Side-chain substitutions in a minibinder against MsrA

The target is bacterial peptide methionine sulfoxide reductase MsrA, an enzyme that repairs oxidised methionine. The site on it combines a cluster of aromatic rings, a leucine-rich patch and several charged side chains.

Target sequence: MTQQPKGYPIATLAGGCFWCTESEYRALDGVLYTRVGYMGGKTKSPTYQQISTGTTGHAEIVEVTYDPEKIPYADLLRFFLTKAHNPTQLNRQGVDVGTQYRSAIFYHNAAQKEAAMQAIKDAEASGQYNAPIVTAIEPASTFWPAEDYHQQYYEKYEEQNGRKHLRVILKKQGKLK

Starting binder, 63 residues: DKIKKIIEILEDIIEDLKIIKKLERQLKRAEEEGDEEKRQQVGPELHHAKKLLIELIIELIRA

Folding the sequences together gives this model.
């Protein structure tokens, strides 16, 4: 889908590198559209280079447009917390250190805020993690789109090069965590 | 065995280093030519290739 479909809800999720996380959400049945960008900081119209300094307060986020009849918000949050990233790492994701890589759920309404609190509670109760979940629950603010070459990066890479990116290959082979 | 795994990680590191070297040449050329569009594309790619190198080094240490 080449543009955001109207009339569907949005989930805004920060789980580290948005190249990887966007790719994961797009594989889910019920996800209709995604955009990557920046949210939660004070710098206006930020560039990727500015975000990369770790000083803007923005997180790398994926804006996920979804069909709740196919994937409820709660299920999307469950995927986020249990599959998409490690939510026990404060202000980092693996080797990516900085507040731009923080785990966060940006809620757009009270129902989403309540669902986020419950999803964290459920993920902690699952016993999957041996450390506390540190995911922030933040109100959604201005979405700043990332530059076009960041959008659907791994899909575009494969289309342009006729092969998957080295990171994608290594992760599929179990050589990366 | 463990030695074979170490060799495979080193081969992956070498492949990533070749990619980094290619991207560094592309970035230098884009800067010299004033090709801002190419610079904005290659810069993040180089950053992520260097990140992958760090991840592979960590895997080597853990092997």
């Amino acid at each position: 889908m080449t543009q955001q479909p109207k009339g569907y809800p949005i989930a805004t999720l920060a789980g580290g590198c948005f190249w990887c996380t966007e790719s994961e959400y797009r594989a889910l049945d019920g996800v209709l559209y995604t955009r990557v960008g920046y949210m939660g900081g004070k710098t206006k119209s930020p560039t990727y280079q500015q975000i990369s300094t770790g000083t803007t307060g923005h997180a790398e986020i994926v804006e996920v447009t979804y069909d709740p009849e196919k994937i409820p918000y709660a299920d999307l949050l469950r995927f986020f917390l249990t599959k998409a990233h490690n939510p026990t790492q404060l202000n980092r994701q693996g080797v990516d250190v900085g507040t731009q890589y923080r785990s966060a759920i940006f809620y757009h309404n009270a129902a989403q805020k309540e669902a986020a609190m419950q999803a964290i509670k459920d993920a902690e109760a699952s016993g999957q993690y041996n450390a506390p979940i540190v995911t922030a629950i933040e109100p959604a603010s201005t979405f700043w789109p990332a530059e076009d070459y960041h959008q659907q990066y791994y899909e575009k890479y494969e289309e342009q090069n006729g092969r998957k990116h080295l990171r994608v290959i290594l992760k599929k082979q179990g050589k990366l965590k | 065995d463990k030695i074979k795994k170490i060799i495979e990680i080193l081969e992956d590191i070498i492949e990533d280093l070749k990619i980094i070297k290619k991207l560094e040449r592309q970035l230098k050329r884009a800067e010299e030519e004033g090709d801002e569009e190419k610079r904005q594309q290659v810069g993040p790619e180089l950053h992520h290739a260097k990140k992958l190198l760090i991840e592979l080094i960590i895997e080597l240490i853990r092997a």

Every structure and every change in binding described here is computed, and none has been checked by experiment.

The binder's second helix makes most of the contacts, running from the target's aromatic W19, Y48, Y149 and Y153 to its D96, R167 and leucines. The first helix helps cover target L166 and L170. Each trial makes a substitution in the parent, meaning the best design so far.

Trial 1. Binder L52 rests against target L166, R167, L170 and L176, and L52S makes it small and polar. Where does this variant land relative to the parent? Prediction: below it. The serine hydrogen-bonds to target R167 but no longer reaches the leucines, and binder H48 loses its hydrogen bond to target Y48. The new polar contact probably cannot repay the lost hydrophobic packing.

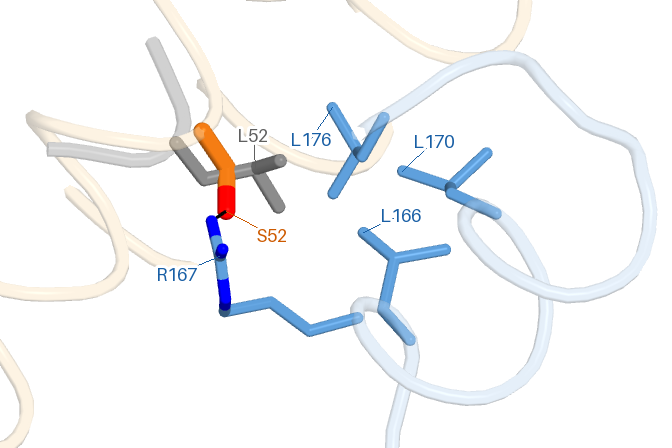
L52S beside target L166, R167, L170 and L176, with the old side chain gray, the new one orange and target residues blue. These views use one predicted model apiece and draw its polar contacts as dashes; the text counts only contacts that most of the models share.

Trial 2. L52W puts a large indole where that same leucine meets the target's leucine patch. How does it alter recognition of the target? Prediction: recognition worsens greatly. The binder cannot be placed reliably, so its new contacts are unknown. Tryptophan may be too bulky for a space that leucine fits.

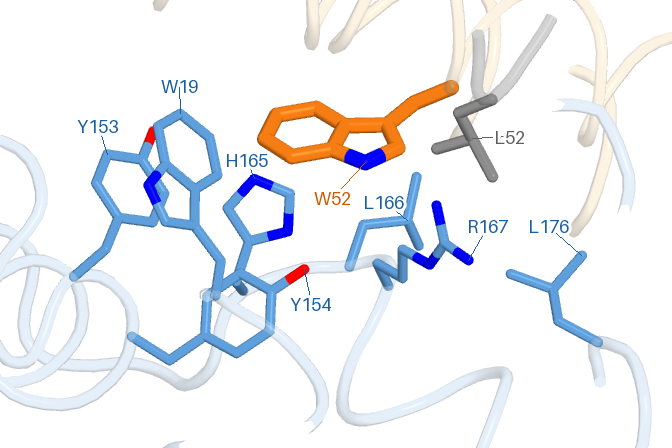
L52W with target residues including W19, Y153, L166, R167 and L176.

Trial 3. Binder E55 lies against target V95 and forms a salt bridge with target R167. Is binding worse or better when E55A trims it to a methyl group? Prediction: worse. Alanine only grazes target V95 and L176. Binder H48 picks up contact with target C17 and a hydrogen bond to R167, but these apparently do not replace the charge pair.

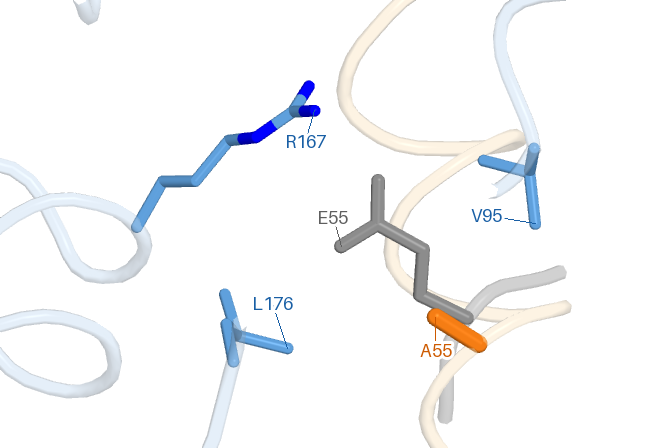
E55A with target V95, R167 and L176.

Trial 4. Say we make E55R, reversing the charge that pairs with target R167. Gain, loss or no real change in binding? Prediction: a large loss. The new arginine touches target V95 and L176 and hydrogen-bonds to the backbone of K177, but the salt bridge is gone. Setting a positive charge near target R167 probably adds repulsion, which would explain why it fares worse than alanine.

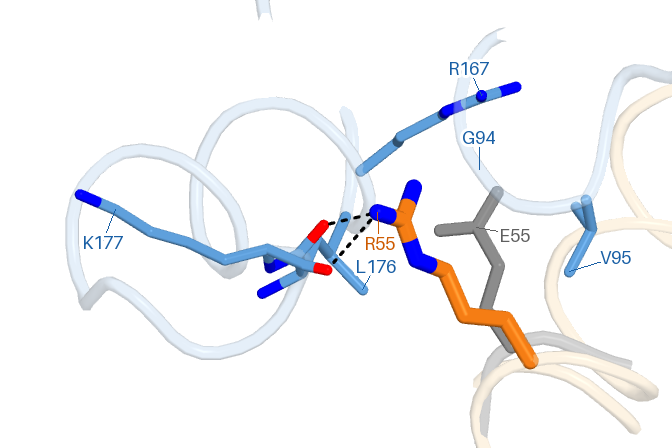
E55R with target G94, V95, R167, L176 and K177.

Trial 5. Binder E37, on the second helix, has no lasting contact with the target, and E37D shortens it by a carbon. Where does the variant stand against the parent? Prediction: on par. Aspartate keeps the charge and also stays clear of the target, so the interface presumably sees little difference. The substitution is not carried forward.

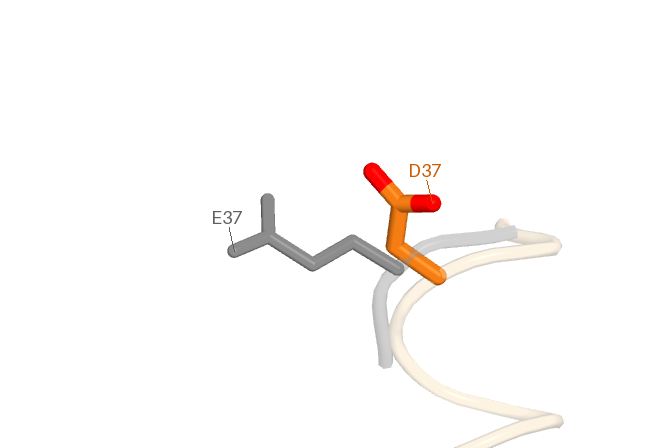
E37D, with no target residue near enough to be drawn.

Trial 6. Binder Q41 leans on target Y149. What does Q41W, which brings an aromatic ring system here, do to recognition? Prediction: recognition worsens. Tryptophan meets the same tyrosine and finds no new partner. The contacts do not explain the decline, although a rigid ring may be harder to accommodate than a flexible chain.

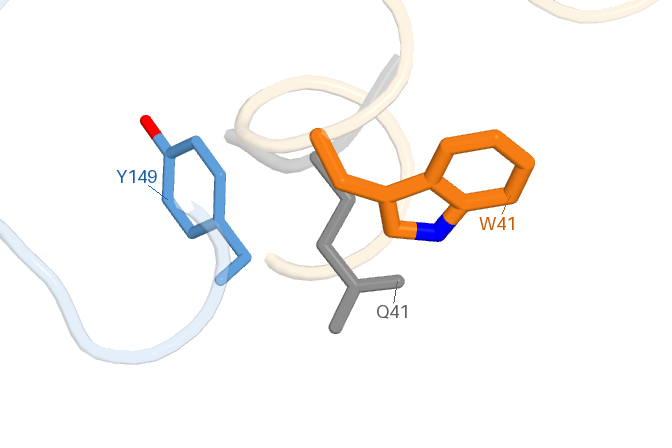
Q41W with target Y149.

Trial 7. E55W replaces the glutamate that touches target V95 and pairs with R167 by a broad, uncharged side chain. Is binding better or worse? Prediction: worse. Tryptophan spreads over target V95, K175 and L176, with no salt bridge. Binder L52 also loses contact with target L176, and binder L56 with target L170, suggesting that the bulk unsettles neighbouring packing.

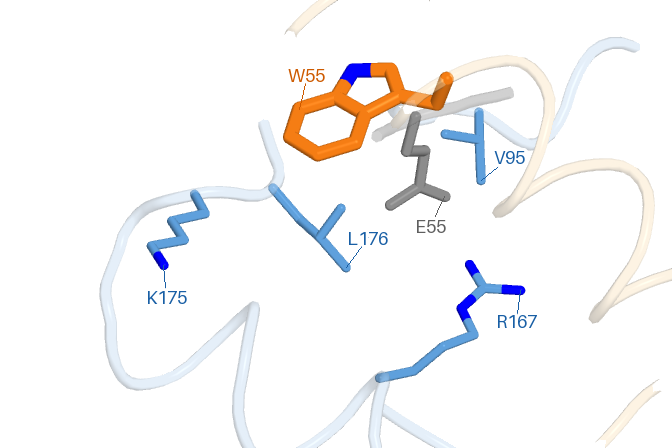
E55W with target V95, R167, K175 and L176.

Trial 8. Suppose Q41M turns the glutamine beside target Y149 into a nonpolar chain of similar length. Do we gain binding, lose it or see no real change? Prediction: no real change. Methionine lies against the same tyrosine, so the glutamine's amide seems dispensable. The parent keeps Q41.

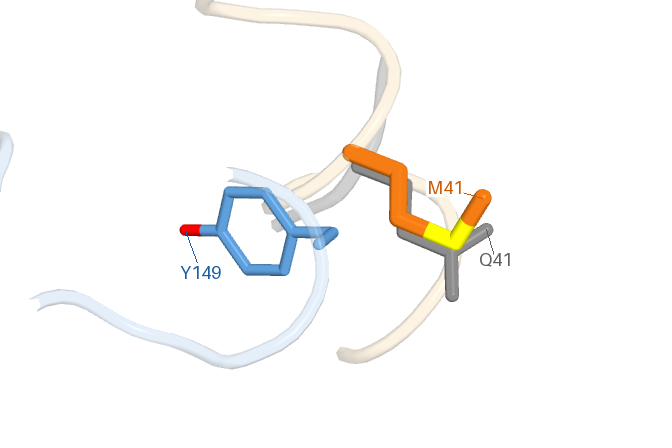
Q41M with target Y149.

Trial 9. E55Q keeps the shape of the glutamate next to target V95 and R167 but removes its charge. Where does it land relative to the parent? Prediction: below it. Glutamine settles against target L176, giving up both V95 and the salt bridge. Because the size hardly changes, this is good evidence that the negative charge itself matters.

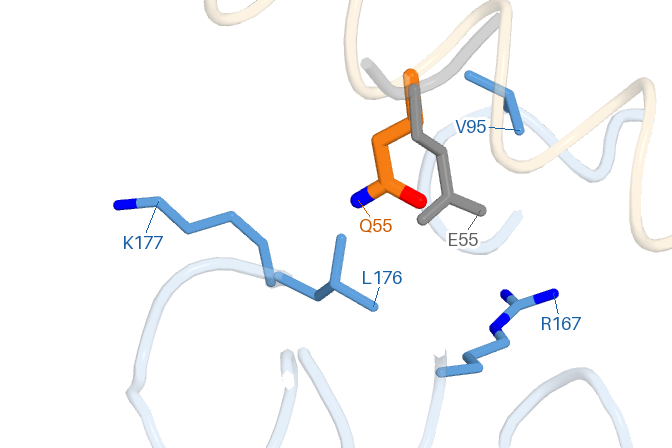
E55Q with target V95, R167, L176 and K177.

Trial 10. Binder K51 lies along target D96 and forms a salt bridge with it. How does K51R, another positive side chain, affect recognition? Prediction: recognition is essentially unchanged. Arginine keeps the bridge, touches target V95 and hydrogen-bonds to its backbone. The extra contacts bring no clear benefit, perhaps because the charge pair already does the useful work. Lysine stays.

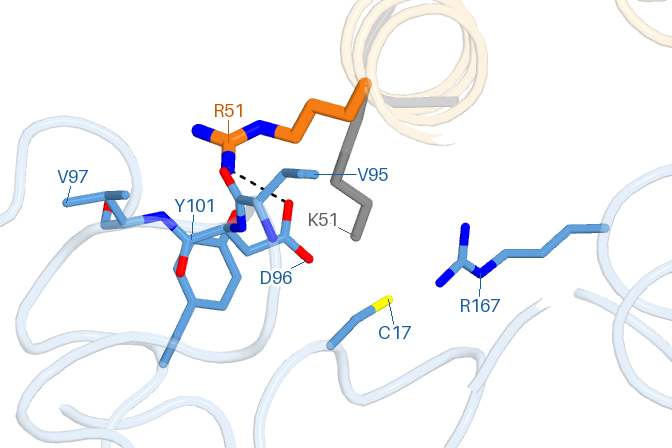
K51R with target residues including V95, D96, V97 and Y101.

Trial 11. Q41F sets a phenyl ring where the binder's glutamine meets target Y149. Is binding worse or better for it? Prediction: worse. Phenylalanine still touches that tyrosine, while binder I19 on the first helix loses contact with target L166. Taken with tryptophan and methionine, this suggests that position 41 suits a slim, flexible chain better than a ring.

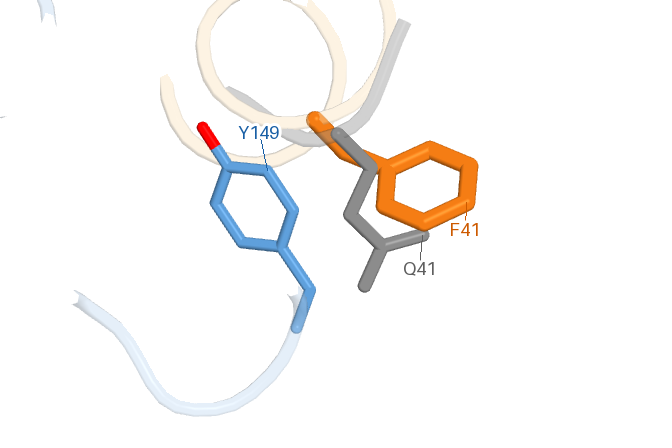
Q41F with target Y149.

Trial 12. Binder P44 sits within the second helix, against target Y48, Y149 and H150. Say we introduce a polar amide with P44N: gain, loss or no real change? Prediction: no real change. Asparagine retains only target Y48, and binder L52 slips away from target L170. Removing a proline may help the helix enough to offset the lost packing. The parent remains the starting design.

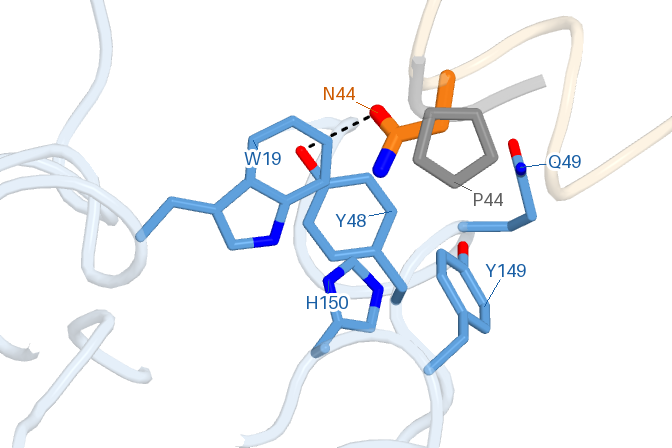
P44N with target W19, Y48, Q49, Y149 and H150.

Trial 13. Binder E45 rests on target Y153 and hydrogen-bonds to it. Where does E45W, exchanging the acid for an indole, place the design? Prediction: far below the parent. No dependable bound arrangement emerges, so any explanation is tentative. Tryptophan cannot accept a hydrogen bond as the carboxylate can, and it may also crowd the tyrosine.

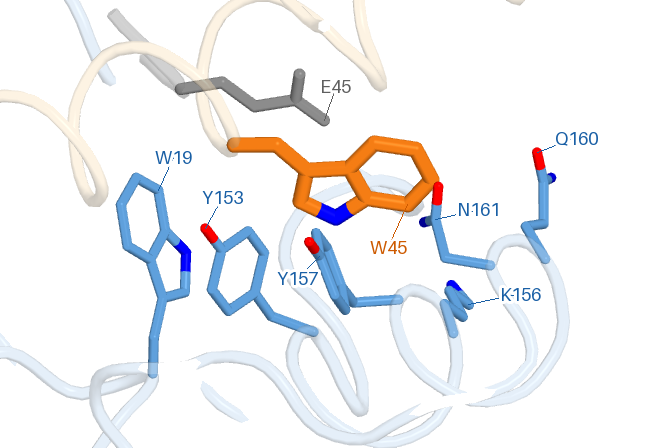
E45W with target residues including W19, Y153, K156 and Y157.

Trial 14. Binder E59, near the end of the second helix, only brushes target K175. How does E59I, a branched hydrophobic replacement, alter recognition? Prediction: recognition improves. Isoleucine lightly touches target K175 and L176, and binder H48 gains contact with target C17. Such faint contacts do not fully explain the improvement, though a nonpolar group may suit the rim of the leucine patch. The E59I design becomes the parent.

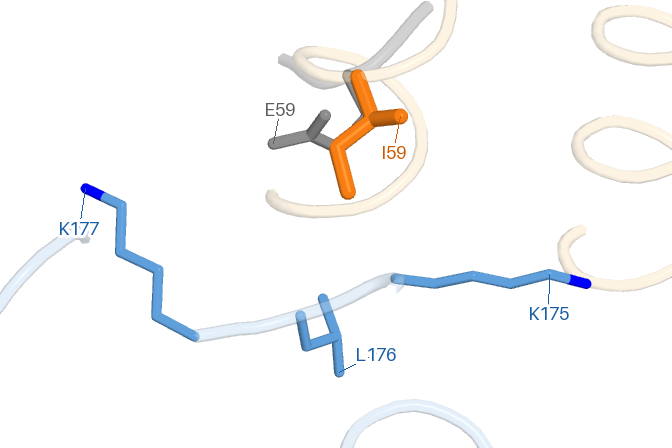
E59I with target K175, L176 and K177.

Trial 15. In this parent, binder K51 touches target V95 and D96 and keeps its salt bridge to the aspartate. Is binding worse or better with K51Y? Prediction: worse. Tyrosine touches the same residues but cannot form the bridge. Since arginine is tolerated here, positive charge is the likely requirement.

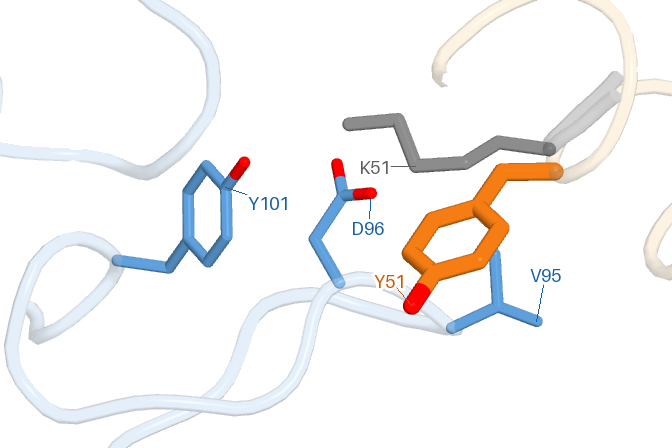
K51Y with target V95, D96 and Y101.

Trial 16. Binder P44 now lies against target W19, Y48 and H150. If P44A replaces its ring with a methyl group, do we see a gain, a loss or no real change? Prediction: a gain. Alanine nestles against target Y48 and Y149, and binder Q40 reaches target Q49, although binder H48 loses its contact with target C17 and its hydrogen bond to Y48. Alanine favors a helix more than proline or asparagine does, and probably steadies this one while fitting among the rings. P44A joins E59I in the parent.

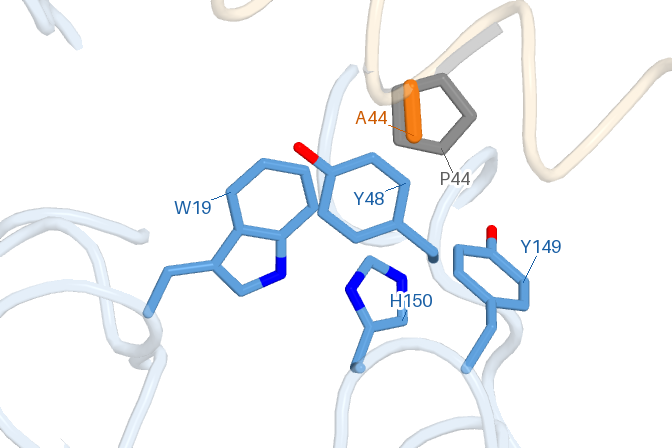
P44A with target W19, Y48, Y149 and H150.

Trial 17. Q40N shortens the binder glutamine that now touches target Q49. Where does this variant fall relative to the parent? Prediction: level with it. Asparagine makes the same contact, so the exact length of this amide side chain seems unimportant. The parent keeps Q40.

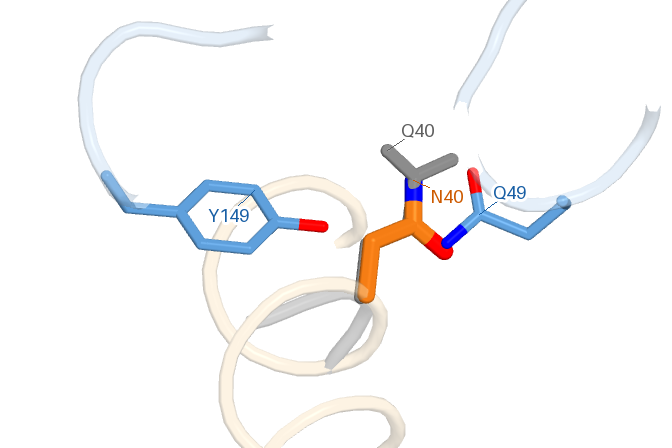
Q40N with target Q49 and Y149.

Trial 18. A44F adds a phenyl ring to the binder alanine lying against target Y48 and Y149. What happens to recognition? Prediction: it worsens sharply. Phenylalanine reaches target W19 and H150 as well as those tyrosines, but binder E45 loses its hydrogen bond to target Y153. The ring probably overfills the space and displaces its neighbour, so touching more of the target need not mean fitting it better.

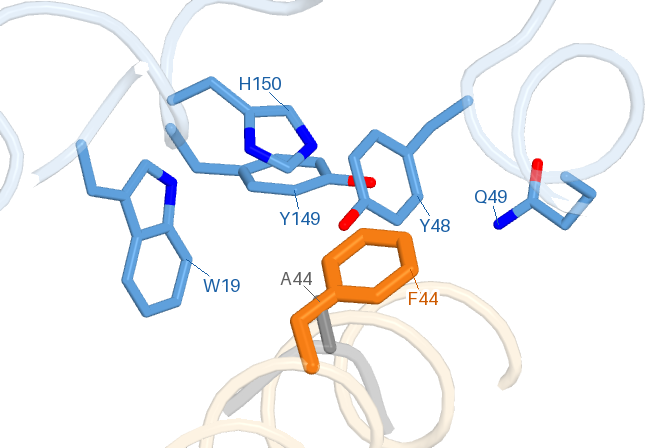
A44F with target W19, Y48, Q49, Y149 and H150.

The best design overall is that of trial 16, carrying P44A and E59I. It is predicted to bind far better than the starting design, and its interface is modelled with confidence.

Final binder: DKIKKIIEILEDIIEDLKIIKKLERQLKRAEEEGDEEKRQQVGAELHHAKKLLIELIIILIRA

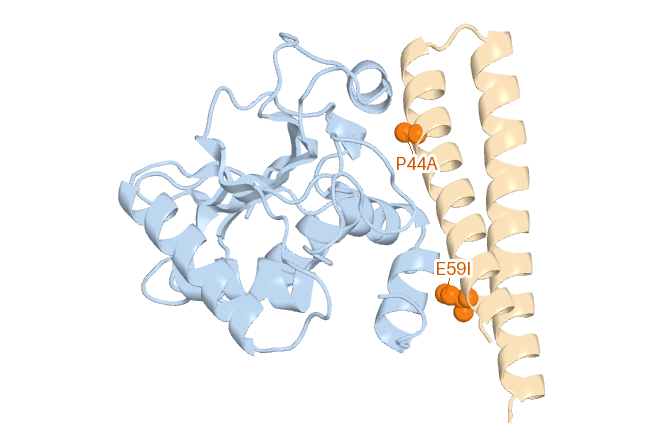
The whole final complex, with the target pale blue, the binder pale orange and the side chains changed by P44A and E59I as orange spheres.

What, then, does this target want from a binder? The predictions favor a helix with leucine at 52, fitted to the target's leucine patch and flanked by complementary charges: lysine or arginine at 51 for target D96, and glutamate at 55 for target R167. At the aromatic cluster they favor alanine at binder position 44, glutamate at 45 to hydrogen-bond with target Y153, and a flexible glutamine or methionine at 41. Isoleucine is preferred to glutamate at 59, while binder positions 37 and 40 tolerate modest shortening.

The modelled interface also places binder H48 on target W19, binder I54 on target V95, and binder D12 and L56 on target L170. Binder D12 pairs with target K175, and binder E15, D16 and I19 cover target L166, though no trial varies any of these positions. The predictions argue against removing the charge at 51 or 55, shrinking 52 to serine, or placing an aromatic ring at 41. They argue most strongly against reversing the charge at 55 and against bulky rings at 44, 45 or 52.